The target is a DUF3572 domain-containing protein: MKDITRPTSRTAGATKSTPDAETLAVSALSFIASDPVLMPRFLAMSGIEASDIRRAAAEPGFLAGVLNFLLAHEPSLMAFCEATGSDPAQVGRAAQMLPGGDGSFDRST

The starting binder is a nanobody, numbered sequentially rather than by an antibody scheme: EVQLQESGGGLVQAGGSLRLSCAASGRTFRIGFMGWFRQAPGKEREFVAEIIIFFNETYYADSVKGRFTISRDNAKNTVYLQMNSLKPEDTAVYYCAADLLSSGGTEYWGQGTQVTVSS

Structure prediction before any mutation:
Amino acid sequence: MKDITRPTSRTAGATKSTPDAETLAVSALSFIASDPVLMPRFLAMSGIEASDIRRAAAEPGFLAGVLNFLLAHEPSLMAFCEATGSDPAQVGRAAQMLPGGDGSFDRST
Amino acid sequence: EVQLQESGGGLVQAGGSLRLSCAASGRTFRIGFMGWFRQAPGKEREFVAEIIIFFNETYYADSVKGRFTISRDNAKNTVYLQMNSLKPEDTAVYYCAADLLSSGGTEYWGQGTQVTVSS
């Protein structure tokens, strides 16, 4: 039996304000998921099949990938920023603070 | 640091119903998935049902489709498993599980609740 009852110990993190970046990324995910046009586009551009969402969403770079999706499509980025009171620079910084912030989520080789 | 607390297990006759609850507490904002697994004596733990928090989708094992329904109360961070038309083969310890977004596979599990279906 695989050991699925124990969480893995977390690697030592940076001293940056990680909760703010993670909170912004979860907000971005909610924004995308509530939009019937953005949600399928996000999955298609990320190469995620609907049946594979669970595994993809667990990947360390997933939340950074969510922000990078918005950063790559200016109309969606601006709509998100208006809805949340953030700006594009804040989104860009958050994406860089998260694991895989260099875009490695959507291409893991 | 997420804690999961199951409730609602018990003894029921075949054909009966039970409703399991799983309340999540702690840092719940990163929970992307919640679901139910079960383990009968001498068997491996098996998937029962899951709900994908942000995509409003539910999935079921073939053995429970049409009889079990997973649902969520966002305001309470609580997931429910309505189990109808119960069979003796549904007898197991039922575990609630939650997966975090972007965690590299970090999962949290409840302590389990016993469901016993008598014939």
């Amino acid at each position: 039996m695989k050991d699925i009852t124990r969480p893995t110990s977390r690697t030592a993190g940076a001293t940056k304000s990680t909760p703010d970046a993670e909170t912004l990324a979860v907000s971005a995910l909610s924004f995308i998921a509530s939009d019937p046009v953005l949600m399928p586009r996000f999955l298609a551009m990320s190469g995620i099949e609907a049946s594979d969402i669970r595994r993809a969403a667990a990947e360390p770079g997933f939340l950074a990938g969510v922000l990078n999706f918005l950063l790559a499509h200016e109309p969606s980025l601006m709509a998100f920023c208006e809805a949340t009171g953030s700006d594009p620079a804040q989104v860009g910084r958050a994406a860089q603070m998260l694991p895989g912030g260099d875009g490695s989520f959507d291409r893991s080789t | 640091e997420v804690q999961l607390q199951e409730s609602g297990g018990g003894l029921v006759q075949a054909g009966g119903s039970l409703r399991l609850s799983c309340a999540a507490s702690g840092r719940t904002f990163r929970i992307g998935f919640m679901g139910w697994f079960r383990q009968a004596p001498g068997k491996e733990r098996e998937f029962v049902a899951e709900i994908i928090i942000f995509f409003n989708e539910t999935y079921y094992a073939d053995s429970v489709k049409g009889r079990f329904t997973i649902s969520r109360d966002n305001a309470k961070n609580t997931v429910y498993l309505q189990m109808n038309s119960l069979k003796p083969e549904d007898t197991a310890v039922y575990y609630c599980a939650a997966d975090l977004l972007s965690s590299g596979g970090t999962e949290y599990w409840g302590q389990g609740t016993q469901v016993t279906v008598s014939s």

Nothing here is measured in a lab: all structures and effects on binding are a model's predictions.

## Round 1: F33R

What does F33R do in the binder's CDR1? It is predicted to destabilize the complex severely. In the starting design, our template, F33 rests against the target's I53, R54 and A57. With arginine, the model cannot place the binder reliably, perhaps because a greasy ring has become a positive charge beside target R54.

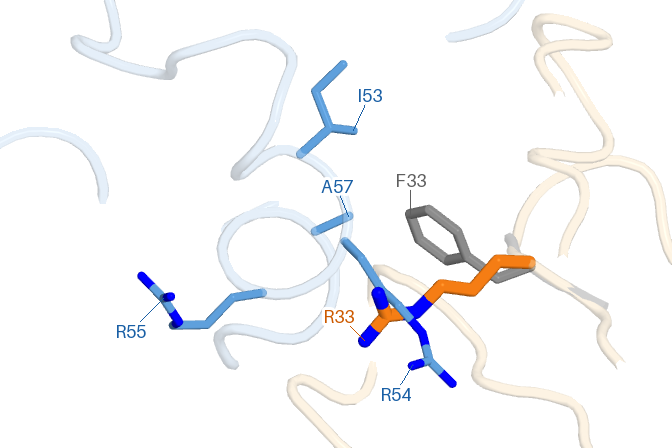
F33R overlaid on the template's pose, with the old side chain gray, the new one orange and target residues I53, R54, R55 and A57 blue. Only one of the repeated predictions is pictured each time, with dashes for its possible hydrogen bonds; the discussion ignores those that don't recur across predictions.

## Round 2: R30G

How does R30G, also in CDR1, fare? Predicted stability is about the same, so the template stays. Glycine gives up a salt bridge to target E22 and only grazes V26, while binder L101 loses contact with target L29. The salt bridge appears dispensable.

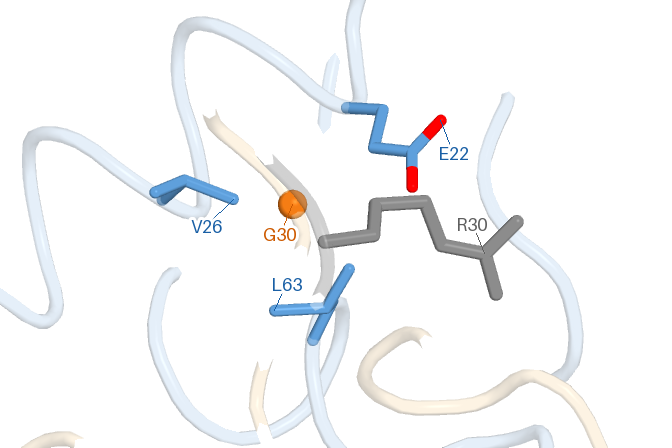
R30G beside target E22, V26 and L63.

## Round 3: F54Y+S102Q

What about F54Y+S102Q, in CDR2 and CDR3? The pair is predicted to destabilize the complex. Tyrosine keeps the contacts with target V26 and L29 but loses S30. Glutamine gains packing against target P60, yet drops serine's hydrogen bonds to the backbone of E59 and P60. Either change could be responsible.

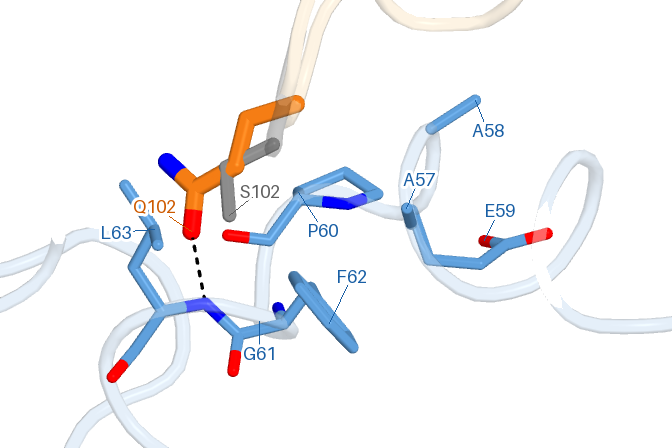
S102Q against the target stretch from A57 to L63.

## Round 4: Y108M

Does Y108M, at the end of CDR3, make a difference? The complex is predicted to be about as stable as before, and the change is not kept. Neither tyrosine nor methionine makes lasting contact with the target.

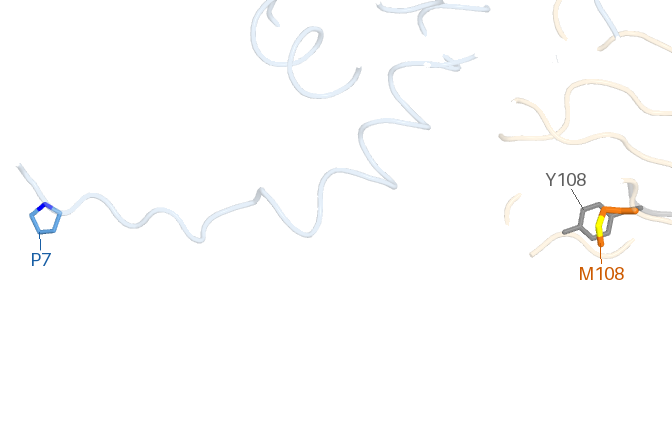
Y108M with target P7.

## Round 5: F33W+F54L

What happens when F33W+F54L replaces two phenylalanines? Together they are predicted to destabilize the complex. Tryptophan keeps target R54 but loses I53 and A57, and leucine keeps L29 but loses V26 and S30. Both are still hydrophobic, which suggests that shape matters in at least one of these spots.

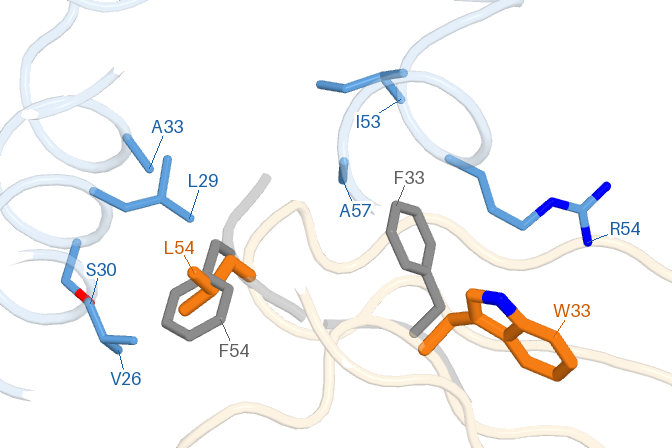
F33W+F54L among target V26, L29, S30, I53, R54 and A57.

## Round 6: F54S

And F54S by itself? This change is predicted to destabilize the complex. Phenylalanine spans V26, L29 and S30 on a target helix, whereas serine reaches only L29. A small polar side chain probably leaves too much of that surface uncovered.

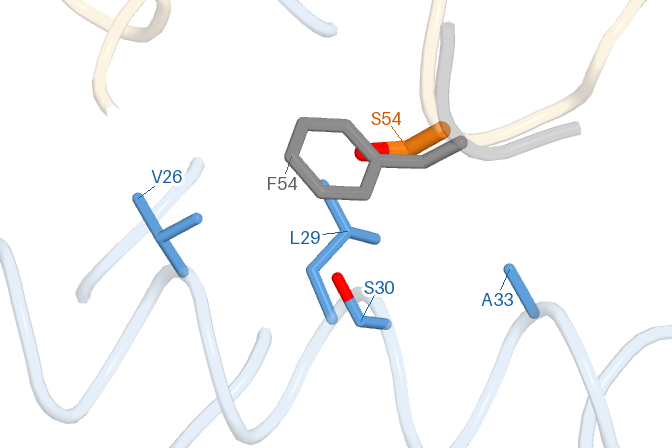
F54S facing target V26, L29, S30 and A33.

## Round 7: F33H

How does a different ring, F33H, do in CDR1? It is predicted to destabilize the complex greatly, and no dependable binding pose emerges. Histidine is smaller and more polar than phenylalanine, so it is likely a poor match for the nonpolar surface of target I53, A57 and the stem of R54.

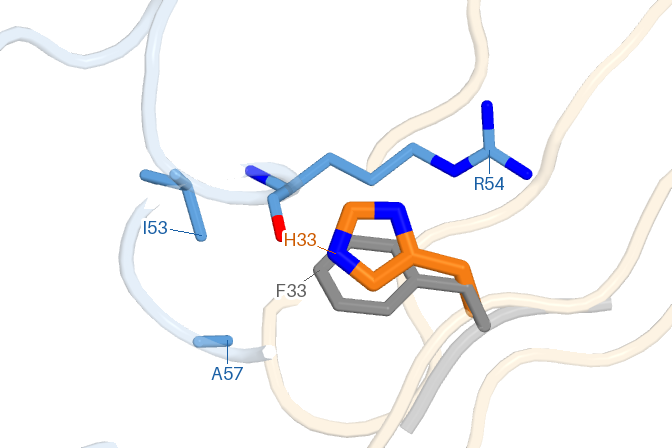
F33H overlaid on the template's pose, near target I53, R54 and A57.

## Round 8: F54L+G104H

What comes of F54L+G104H? The combination is predicted to destabilize the complex. Leucine again touches only target L29. In CDR3, histidine leans on target P60, but glycine's backbone hydrogen bond to A58 is gone. Since both positions lose something, the cost cannot be pinned on one.

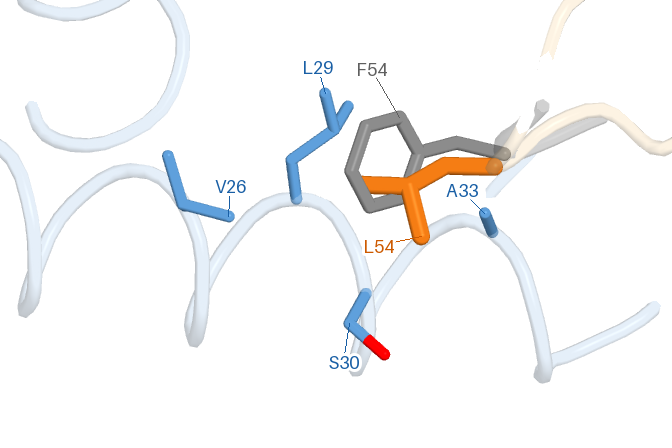
F54L beside target V26, L29, S30 and A33.

## Round 9: E50W+L100Y

What do two new aromatics, E50W+L100Y, bring? They are predicted to destabilize the complex. In CDR2, tryptophan replaces a salt bridge to target R54 with simple packing. In CDR3, tyrosine only brushes target A57 and A58, as leucine does. Binder F54 also trades target S30 for I53. The lost charge pair is a plausible cause, though it is not tested alone.

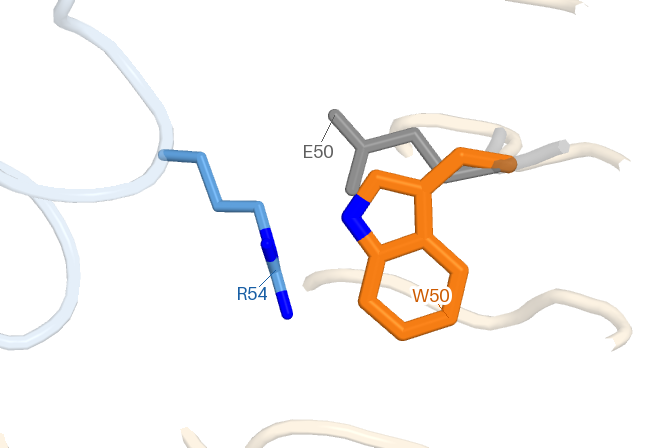
E50W next to target R54.

## Round 10: Y59W+L101N

Where does Y59W+L101N lead? It is predicted to destabilize the complex sharply, leaving the binder's position uncertain. In the template, Y59 of CDR2 hardly reaches target A50, while L101 of CDR3 nestles against target L29, F62 and L63. A polar amide in that oily patch is the likelier problem, but tryptophan may contribute.

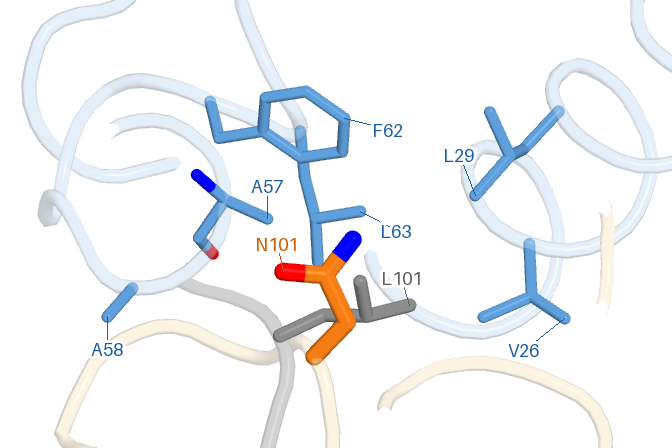
L101N among target V26, L29, F62 and L63.

## Round 11: D99T+Y108H

What is the effect of D99T+Y108H in CDR3? Predicted stability hardly moves, and the template stands. Threonine gives up aspartate's salt bridge to target R54, and binder position 108 still has no steady partner. Binder E50 also pairs with R54, which may soften the loss.

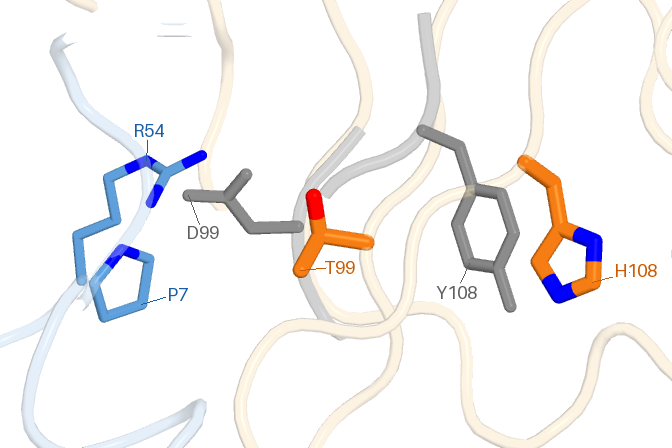
D99T+Y108H with target P7 and R54.

## Round 12: D99Q+S102F

How about another CDR3 pair, D99Q+S102F? It is predicted to destabilize the complex badly, and the model settles on no clear pose. Glutamine removes a charge facing target R54. Phenylalanine removes the hydroxyl of S102, a residue that hydrogen-bonds to the target backbone at E59, P60, F62 and L63. The ring may be too large for that turn, though the pair cannot establish this.

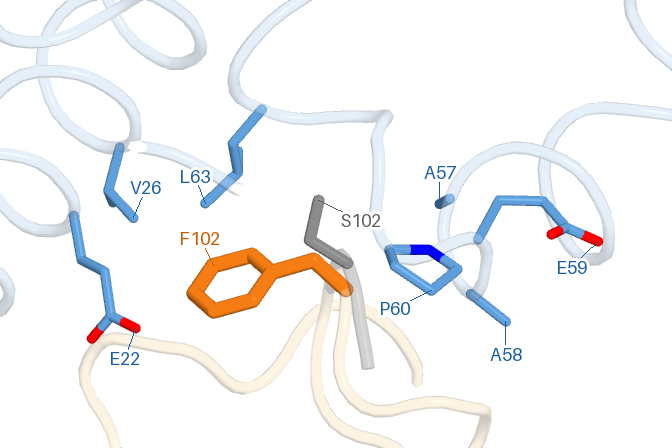
S102F near target A57, A58, E59, P60 and L63.

## Round 13: L101D

What does L101D do alone? It is predicted to destabilize the complex strongly, with no trustworthy pose remaining. Burying a charge against target L29, F62 and L63 should be costly. Together with round 10, this suggests that the patch needs a hydrophobic partner.

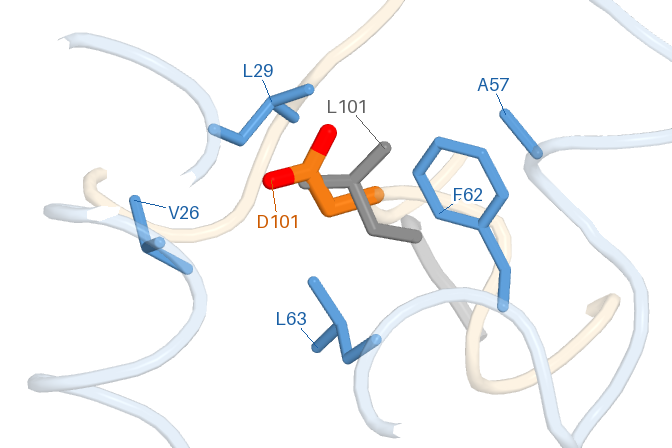
L101D overlaid on the template's pose, near target L29, F62 and L63.

## Round 14: D99P+S102G

How does the binder respond to D99P+S102G? The complex is predicted to be neither more nor less stable to any clear degree, so the pair is not adopted. Proline barely meets target R54, and the salt bridge disappears. Glycine keeps only the backbone hydrogen bond to target A57, and binder F54 loses target S30. These losses do not explain the even result.

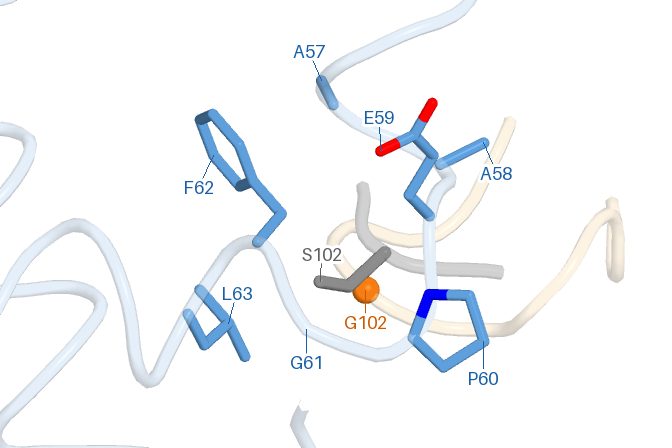
S102G alongside target A57 through L63.

## Round 15: S102K

What if S102K puts a long, charged side chain in CDR3? The change is predicted to destabilize the complex severely, and the binder no longer docks convincingly. Serine fits closely against the target backbone from E59 to L63, where lysine probably lacks room. Crowding would also fit the rounds with glutamine and phenylalanine here.

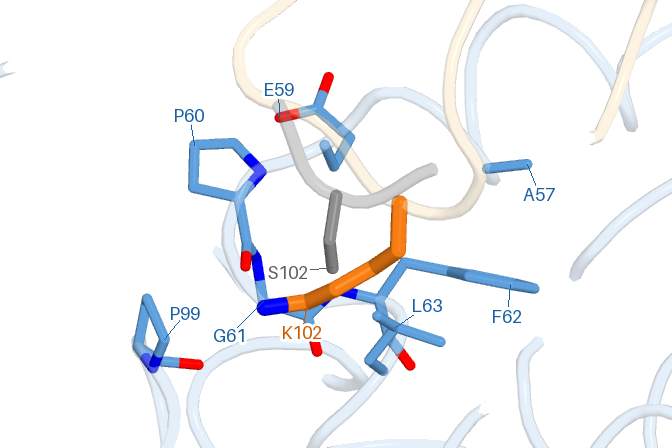
S102K overlaid on the template's pose, near target A57 and E59 through L63.

## Round 16: S102G

And S102G on its own? It is predicted to stabilize the complex, and this design becomes the template. Glycine retains the backbone hydrogen bond to target A57 and sheds serine's other contacts, while binder R30 gains packing against target L63. Having no side chain may let the loop settle more comfortably in a tight space. The comparison with round 14 also suggests that D99P cancels this benefit, through either its lost charge or its rigid backbone.

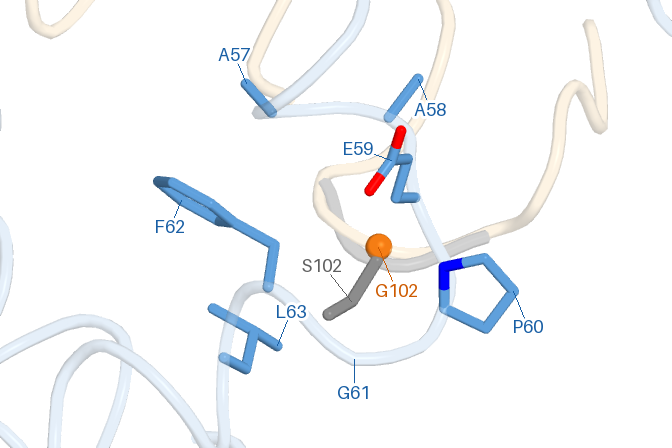
S102G with target residues A57 to L63.

## Round 17: Y59P+E107A

What does Y59P+E107A do to the new template? The pair is predicted to stabilize the complex, and both changes are kept. Neither binder position, 59 in CDR2 or 107 in CDR3, has a persistent target contact before or after. The contacts therefore do not explain the gain, and neither change can take the credit alone.

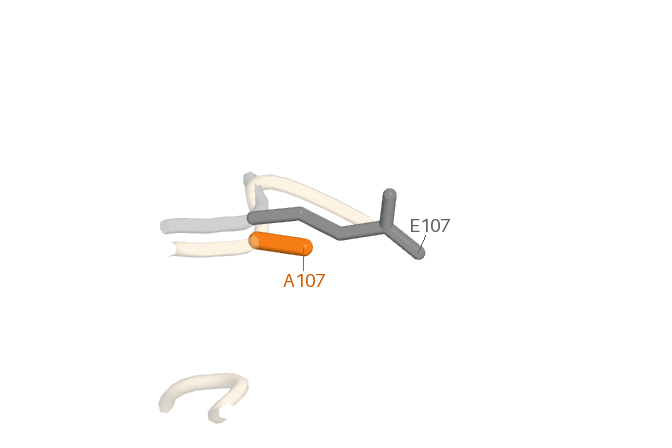
E107A, with no target residue close enough to be drawn.

## What the predictions favor

The best design carries Y59P+S102G+E107A. It is predicted to form a far more stable complex than the starting nanobody, with a confidently modelled interface.

Its sequence is: EVQLQESGGGLVQAGGSLRLSCAASGRTFRIGFMGWFRQAPGKEREFVAEIIIFFNETPYADSVKGRFTISRDNAKNTVYLQMNSLKPEDTAVYYCAADLLGSGGTAYWGQGTQVTVSS

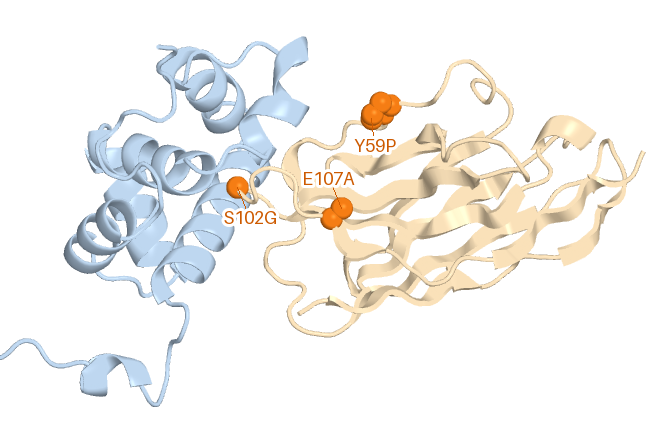
The whole final complex, with the target pale blue, the binder pale orange and the side chains that differ from the start as orange spheres.

The predictions favor a hydrophobic core against the target's helices. That means phenylalanine at binder position 33 against target R54 and A57, phenylalanine at 54 across target V26, L29 and S30, and leucine at 101 against target L29, F62 and L63. Binder F29 and F55 add packing, although no round tests them.

Around that core, binder E50 and D99 offer negative charges to target R54. The evidence for keeping them comes from paired changes, and threonine appears tolerated at 99. Binder R30's salt bridge seems optional. Binder residues 102 to 104 hold target A57 and A58 backbone to backbone, and glycine is the preferred residue among those tried at 102.

The predictions argue against polar or charged residues at binder positions 33 and 101, a small side chain at 54, and anything bulky at 102.